A minibinder against a Paenibacillaceae adenylate cyclase, one swap at a time

A lone tyrosine, the only aromatic residue in the site, sits among isoleucines, valines and polar side chains on a patch of strands and loops. The patch belongs to the target, an adenylate cyclase from Paenibacillaceae, or possibly one domain of it.

Target sequence: MSIPIEAPKIPQQLEQLKEPLYSLQAKDEFSRVQIQQLTIDRQEAQRVSFEKTIFEKVDIIESHLAEIELTDVIFDQCDLSNIPFPHSFVHRTEFRQCKLIGTDFAQSRLQNVRFIDCVADYSVFRFSNFKNVSFEHCSLIGADYCSSTFKSVMFDHCQLDTAMMSGTSLQEVDLSTCDFTSLQIEIEDLRGCIISPYQASSFVGLMGLVIKS

Starting binder, 70 residues: MLSREELLREGDKLFDEAIRIAKEEGVEFSERTEKRARRVFMKQIDKGRFKTIEGVKKFLPLIVKYYFLR

Co-folded model of the target and the binder:
């Protein structure tokens, strides 16, 4: 069943930032901007804030943006792979067709967030709080959701093989449309998780069973 | 059993071979894209994500797909 997720509230008039963001400082605030076809390189700043902002075809490399605050933001076709965003606050934000390989959102709060057609293999979400978040048609191979809190989280047609979810309750989480051979998870975290019949064999080893092939 | 240092060395060699093969098959990509893909690939090895060379070998085709093959 669908999860009600508030979409980003972005005005139609945005200021075009056409030059590289070359000097981010702590607590910098950006509002009502569109950033296109730029590289953000070697930036280190805490608590940078973007609101009502569209990033399109933006790469972030060699940067550390801890405690980033994102409200009413769209990332479209961006590559944020390997970038640390620990302790972030993400609200009403969409990641569309992004590369998020190894991207680190540890200890973050995500509320009203959609990841759509993203590649987020080995991304890190451990110790995070999720409320009304969806992953739709994403690759999440080896993604780390350990020790997190899910409140209304949806996975829709995702590749989840070897994803790590130990310490994260999957109650009411529907994995039936997803693809995985194994998940790293504890048996108590599976209580109330919804699966397809063809996924049951992926979990029987947690009961000590050995599947003869 | 390979150490992390050995996995990094073997991963870099495997990446070089993948690039050579992709070029022989006519795949076109910029030097910037190649450098970016290598950095992303090697960083996950450096973080200790993979304990064996088999994991590294499974990851490499995914990187090739994501950065070079659309």
């Amino acid at each position: 069943m669908s999860i009600p997720i508030e979409a980003p509230k972005i005005p139609q008039q945005l200021e075009q930032l056409k030059e590289p963001l070359y000097s981010l400082q702590a607590k910098d605030e950006f509002s009502r901007v569109q950033i296109q076809q730029l590289t953000i390189d070697r930036q280190e700043a805490q608590r940078v804030s973007f609101e009502k902002t569209i990033f399109e075809k933006v790469d972030i490399i060699e940067s550390h943006l801890a405690e980033i605050e994102l409200t009413d933001v769209i990332f479209d076709q961006c590559d944020l792979s390997n970038i640390p965003f620990p302790h972030s606050f993400v609200h009403r934000t969409e990641f569309r067709q992004c590369k998020l390989i190894g991207t680190d959102f540890a200890q973050s709060r995500l509320q009203n967030v959609r990841f759509i057609d993203c590649v987020a293999d080995y991304s890190v979400f451990r110790f995070s709080n999720f409320k009304n978040v969806s992953f739709e048609h994403c690759s999440l191979i080896g993604a780390d959701y350990c020790s997190s809190t899910f409140k209304s989280v949806m996975f829709d047609h995702c590749q989840l093989d070897t994803a790590m979810m130990s310490g994260t309750s999957l109650q009411e989480v529907d994995l039936s449309t997803c693809d995985f051979t194994s998940l790293q998870i504890e048996i108590e975290d599976l209580r109330g998780c919804i699966i397809s019949p063809y996924q049951a064999s992926s979990f029987v080893g947690l009961m000590g069973l050995v599947i003869k092939s | 059993m390979l150490s992390r240092e050995e996995l990094l060395r073997e991963g870099d060699k495997l990446f070089d071979e993948a690039i050579r093969i992709a070029k022989e098959e006519g795949v076109e990509f910029s030097e910037r894209t190649e450098k970016r893909a290598r950095r992303v690939f090697m960083k996950q090895i450096d973080k200790g994500r993979f304990k064996t060379i088999e994991g590294v070998k499974k990851f490499l085709p995914l990187i090739v797909k994501y950065y070079f093959l659309r």

Every structure and every verdict on binding here came from computation, not from experiment. The binder met the target with its second and third helices and the loop between them. Each variant made one swap in the working design, the best binder up to that point, and was compared with it.

The first swap was tyrosine 66 to phenylalanine. On the third helix, this tyrosine packed against the target's Ile101, Val119 and Asp121 and hydrogen-bonded to Asp121 and Ser139. Predicted affinity was far lower, and the variant could not be placed reliably on the target. Phenylalanine lacks only the hydroxyl, so those hydrogen bonds were probably an anchor.

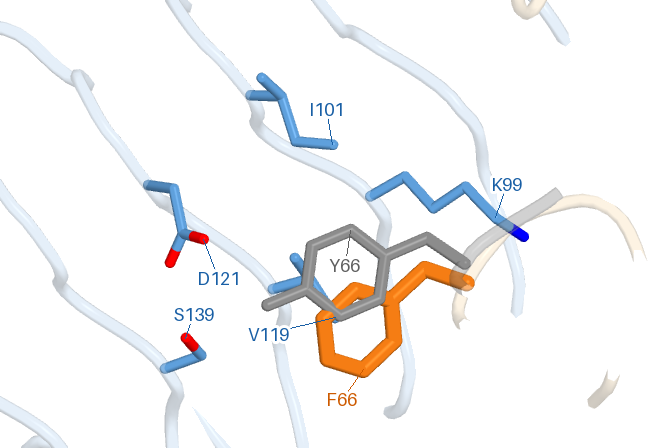
Tyrosine 66 to phenylalanine, with the old side chain gray, the new one orange, and target residues, including Asp121 and Ser139, blue. These views use one predicted model apiece and draw its polar contacts as dashes; the description keeps to bonds found in a majority of the models.

Valine 40 to alanine changed a second-helix residue that rested on the target's Ser81 and Ile101. The swap was predicted to impair binding severely. No trustworthy bound arrangement emerged, perhaps because a single methyl group could not fill the space.

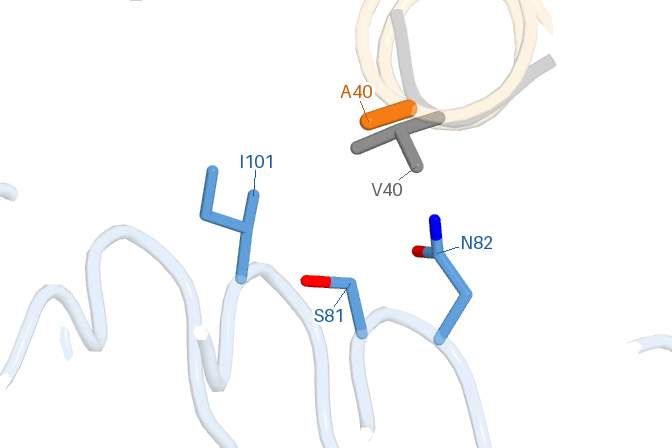
Valine 40 to alanine, near the target's Ser81, Asn82 and Ile101.

Next came leucine 62 to arginine, on the third helix, where leucine lay against the target's Ile141. Predicted affinity rose, and this became the working design. Arginine kept that contact while adding a salt bridge to the target's Asp121 and a hydrogen bond to its Tyr122. Its long stem apparently stood in for leucine while its charged tip reached an acid.

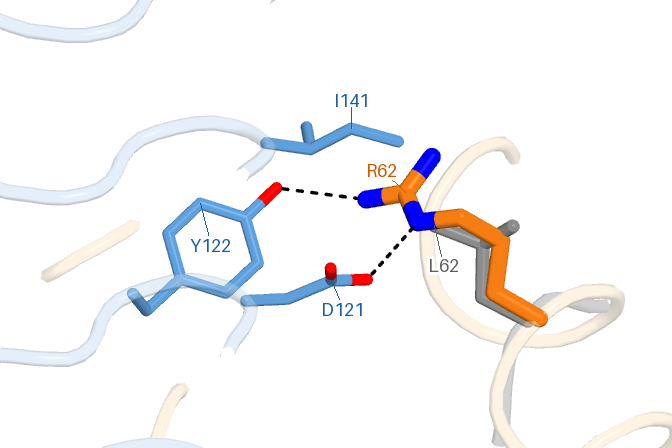
Leucine 62 to arginine, with the target's Asp121, Tyr122 and Ile141.

Valine 40 to methionine revisited the side chain lying on the target's Ser81 and Ile101. The result was a steep fall in predicted affinity. Methionine touched Ile101 but lost Ser81, suggesting that a long, flexible chain fitted less well than a compact, branched one.

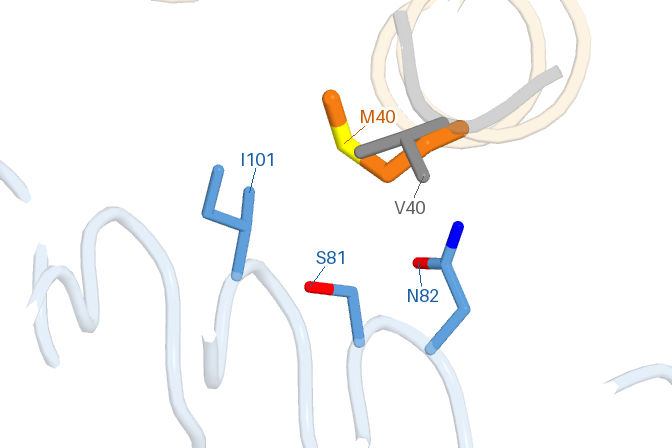
Valine 40 to methionine, beside the target's Ser81 and Ile101.

In the binder's loop, phenylalanine 50 to methionine replaced a ring that leaned on the target's Tyr122. This was predicted to improve binding and was carried forward. Methionine only grazed Tyr122, but the binder's Gln44 now packed against both Tyr122 and Ile101. Meanwhile, the binder's Phe59 left Ile101 and its Arg62 lost the hydrogen bond to Tyr122. Removing the ring may have let the neighbors settle better, though these mixed changes give no clear explanation.

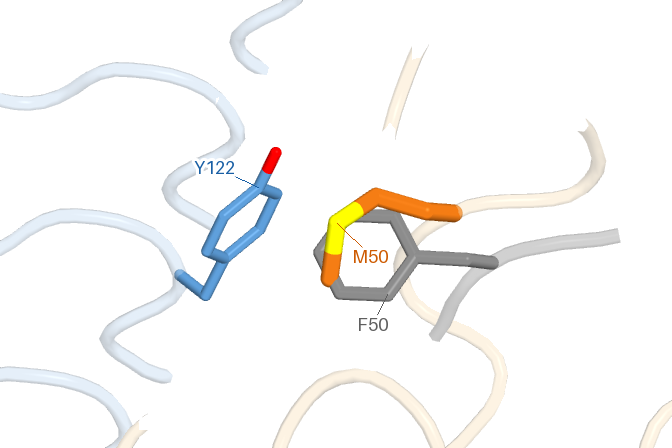
Phenylalanine 50 to methionine, next to the target's Tyr122.

Tyrosine 67 to phenylalanine altered a third-helix residue that hydrogen-bonded to the target's Asp79 and packed against Asp79 and Lys99. Predicted affinity was lower. Only the Lys99 contact survived, so the hydroxyl seemed to be what engaged the aspartate.

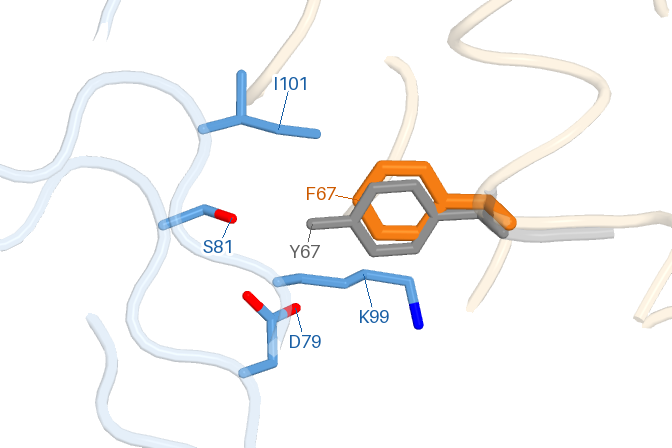
Tyrosine 67 to phenylalanine, near the target's Asp79 and Lys99.

Tyrosine 67 to histidine put a smaller, polar ring in place of the same partner of the target's Asp79 and Lys99. It was predicted to impair binding greatly. Again only Lys99 was touched. Histidine can donate a hydrogen bond, but it probably lacked the reach to get to Asp79.

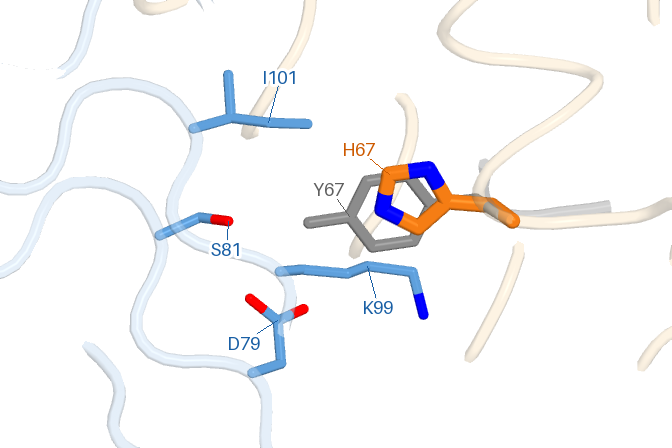
Tyrosine 67 to histidine, with the target's Asp79 and Lys99.

Then came tyrosine 66 to proline. Besides its side-chain contacts with the target's Ile101, Val119, Asp121 and Ser139, the tyrosine now made a backbone hydrogen bond to Lys99. Predicted affinity dropped sharply. Proline merely packed against Lys99, and the binder's Phe59 replaced its Gln44 on the target's Ile101. Like phenylalanine, proline has no hydroxyl to offer, and it may also have distorted the helix.

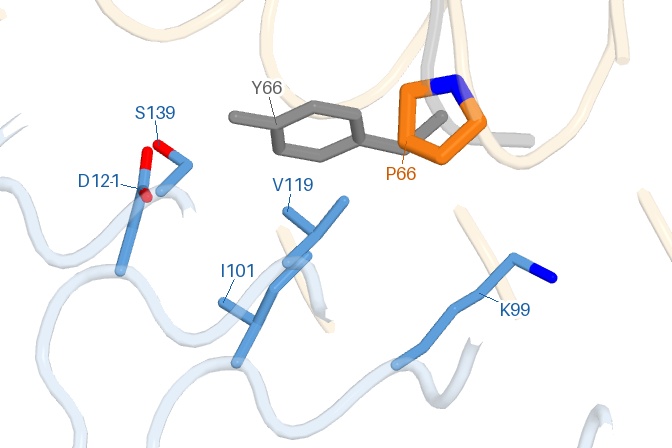
Tyrosine 66 to proline, among the target's Lys99, Ile101, Val119, Asp121 and Ser139.

On the second helix, arginine 39 to lysine exchanged the partner in a salt bridge with the target's Glu62. Predicted affinity was essentially unchanged, and the binder kept its arginine. Lysine formed the same bridge, so either positive side chain appeared to serve.

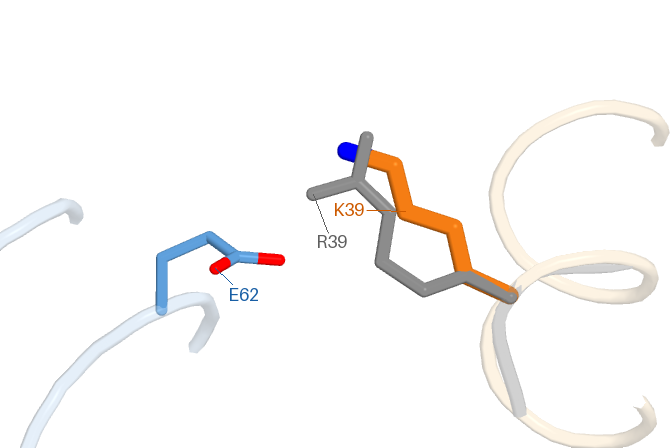
Arginine 39 to lysine, facing the target's Glu62.

Arginine 49 to valine shortened a loop residue that by now simply packed on the target's Tyr122. The swap was predicted to impair binding. Valine still touched Tyr122, but the binder's Gln44 lost its packing on Tyr122 and Ile101. The binder's Phe59 regained Ile101, and its Lys47 bonded to the backbone of the target's Gly102. The cost may have come from this rearrangement around the loop.

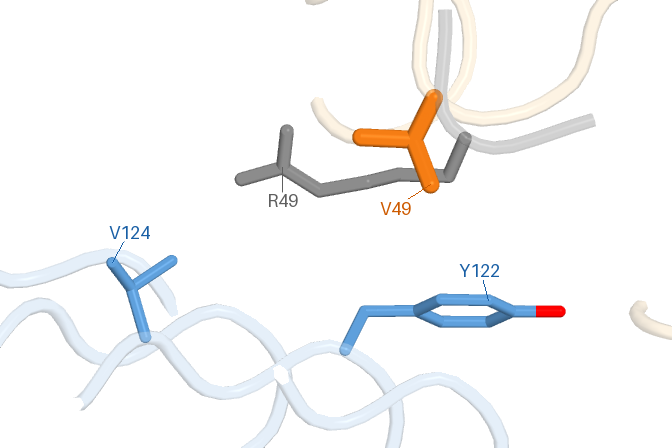
Arginine 49 to valine, near the target's Tyr122 and Val124.

Valine 40 to asparagine brought a polar group to the spot against the target's Ser81 and Ile101. Predicted affinity fell, even though asparagine hydrogen-bonded to the target's Ser81 and Asn82 and still touched Ile101. Burying an amide means stripping water from it, which new bonds may not repay. Together with alanine and methionine, this suggested a need for both valine's shape and its nonpolar character.

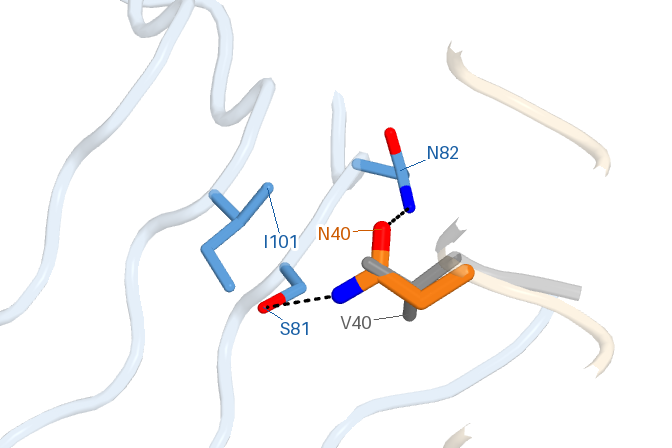
Valine 40 to asparagine, with the target's Ser81, Asn82 and Ile101.

One helical turn along, lysine 43 to threonine changed a residue that lay against the target's Asn82. Higher predicted affinity made this the new working design, which also carried Arg62 and Met50. Threonine kept the packing and added a hydrogen bond to Asn82. A short side chain likely held its hydroxyl close to the amide, with less flexibility to lose than lysine.

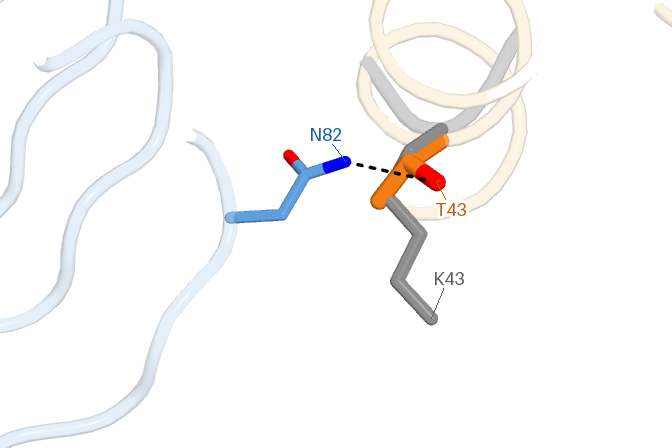
Lysine 43 to threonine, beside the target's Asn82.

Threonine 43 to tyrosine then replaced that packing and hydrogen-bonding partner of the target's Asn82. A large drop in predicted affinity followed. Tyrosine packed on Asn82 without bonding to it. The binder's Gln44 lost the target's Ile101, while its Arg39 gained packing on Glu62. The ring probably crowded the site and carried its hydroxyl too far out.

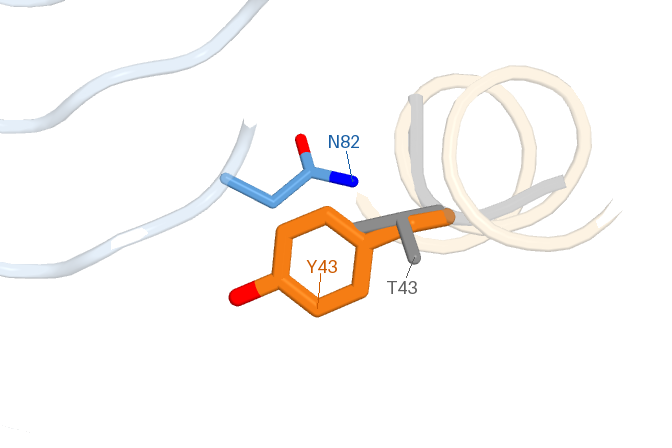
Threonine 43 to tyrosine, against the target's Asn82.

Valine 56 to isoleucine involved a third-helix position with no lasting contact with the target. Predicted affinity stayed about level, and the swap was not kept. Isoleucine made no steady contact either. The salt bridge from the binder's Arg32 to the target's Asp59 disappeared, with no evident cost.

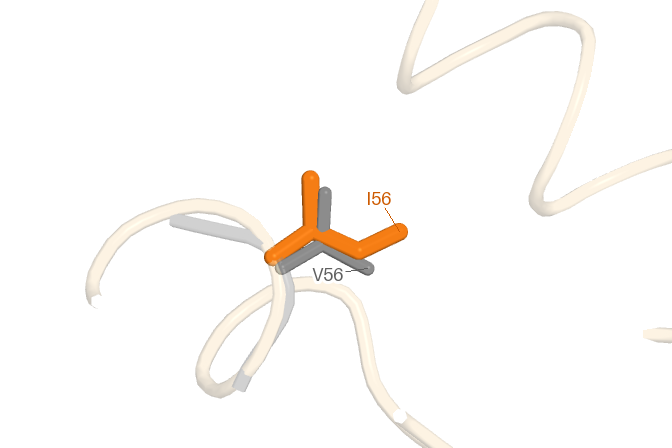
Valine 56 to isoleucine, with no target residue close enough to draw.

Tyrosine 67 to phenylalanine was tried again, now with Thr43 in the binder, where the tyrosine still bonded to the target's Asp79 and packed on Asp79 and Lys99. It was predicted to impair binding here too. Phenylalanine touched Lys99 and Ile101 but not Asp79. The binder's Arg49 gained a bond to the backbone of the target's Gly142, and its Phe59 replaced its Gln44 on Ile101. Losing Asp79 was common to every swap at this position, making it the likeliest cause.

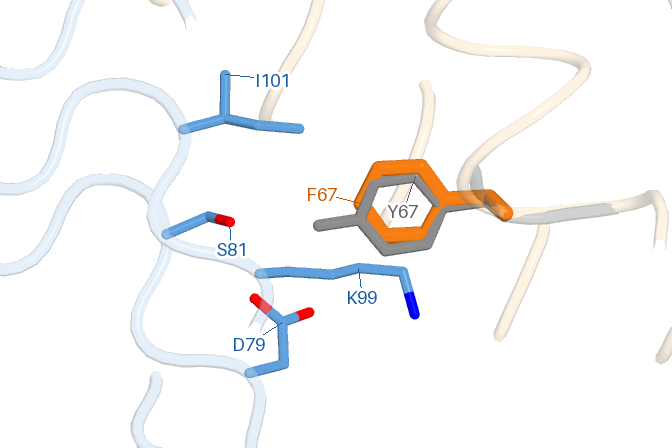
Tyrosine 67 to phenylalanine, shown with the target's Asp79, Lys99 and Ile101.

Lysine 51 to arginine changed a loop residue that had no steady partner on the target. There was little difference in predicted affinity, so lysine stayed. Arginine found no partner either, and the binder's Arg32 again lost its bridge to the target's Asp59.

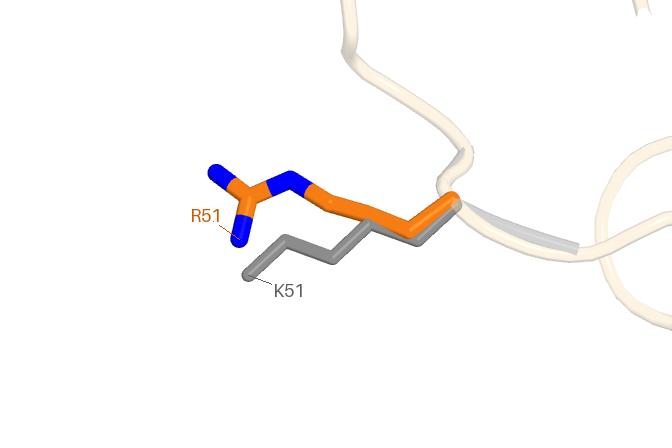
Lysine 51 to arginine, too far from the target for any of its residues to be drawn.

Arginine 32 to glutamine replaced a second-helix residue that hydrogen-bonded to the target's Thr39 and formed that bridge to Asp59. Predicted affinity hardly moved, and the working design stood. Glutamine held neither contact, while the binder's Arg39 gained packing on the target's Glu62. Water competes well for exposed charges, which may explain why Arg32's contacts seemed worth so little.

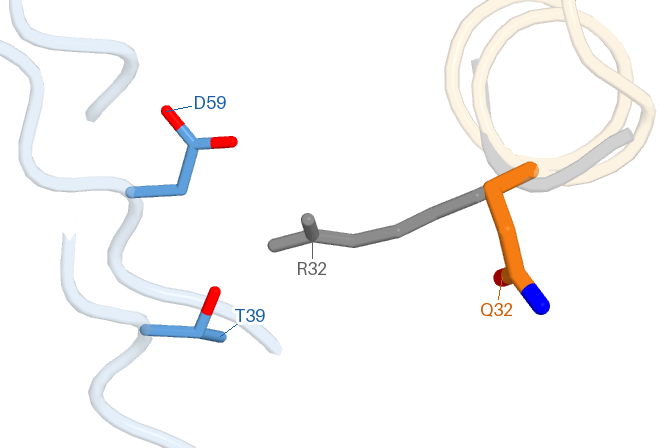
Arginine 32 to glutamine, near the target's Thr39 and Asp59.

Glutamine 44 to methionine changed a second-helix residue that hydrogen-bonded to the target's Asn82 and packed on its Ile101 and Tyr122. This variant had lower predicted affinity. Methionine packed on Ile101, Gly102 and Tyr122, but the bond to Asn82 was gone. So were the bonds from the binder's Thr43 to Asn82 and from its Arg36 to the backbone of the target's Ser81. New backbone-mediated bonds from the binder's Val40 and Lys47 to Asn82 apparently did not compensate. The glutamine amide probably supported a small polar network.

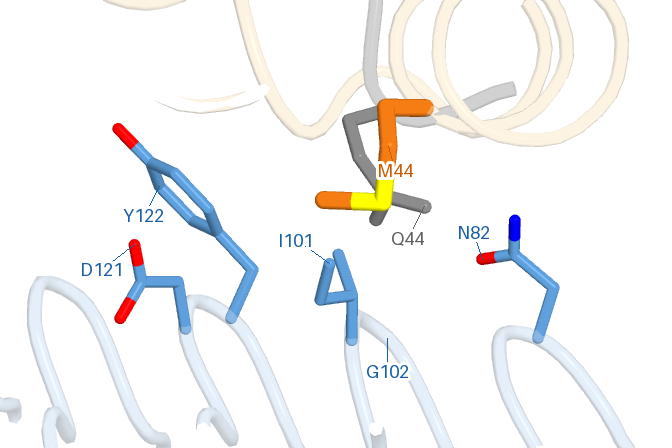
Glutamine 44 to methionine, with the target's Asn82, Ile101, Gly102 and Tyr122.

The best design overall combined three swaps: leucine 62 to arginine, phenylalanine 50 to methionine and lysine 43 to threonine. Its predicted affinity was far higher than that of the starting binder, and its interface was modelled with confidence.

Final binder: MLSREELLREGDKLFDEAIRIAKEEGVEFSERTEKRARRVFMTQIDKGRMKTIEGVKKFLPRIVKYYFLR

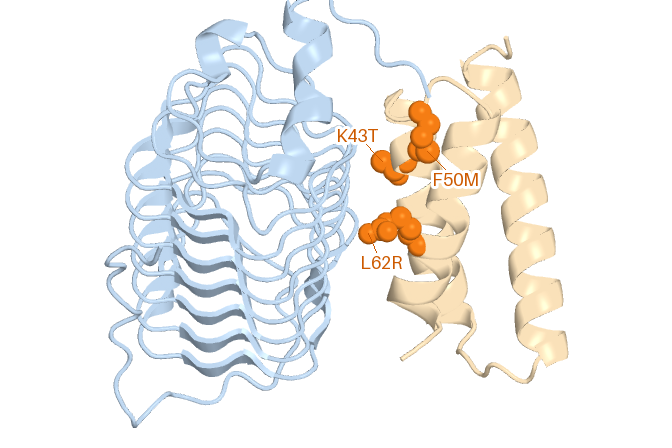
The whole final complex, with the target pale blue, the binder pale orange and the side chains that differ from the start as orange spheres.

For this target, the predictions favor a close fit around Ile101, flanked by well-placed hydrogen bonds. The binder's Tyr66 should keep its hydroxyl for the target's Asp121 and Ser139, and its Tyr67 for Asp79. Binder position 40 does best with a compact, nonpolar valine against the target's Ser81 and Ile101. The target's Asn82 prefers polar partners, a short threonine at binder position 43 and a glutamine at 44. Arginine at binder position 62 serves both the target's Ile141 and its Asp121. Near the target's Tyr122, the binder's loop favors arginine over valine at 49 and methionine over phenylalanine at 50. The binder's Arg36 bridges to the target's Asp79 but was never varied, so its importance is untested.

The predictions leave more freedom at binder position 39, where lysine matched arginine, and at 32, 51 and 56, where the swaps tried made little difference. They weigh against replacing either tyrosine, making position 40 smaller, longer or polar, putting a bulky ring at 43, and trading the amide at 44 for extra nonpolar contact.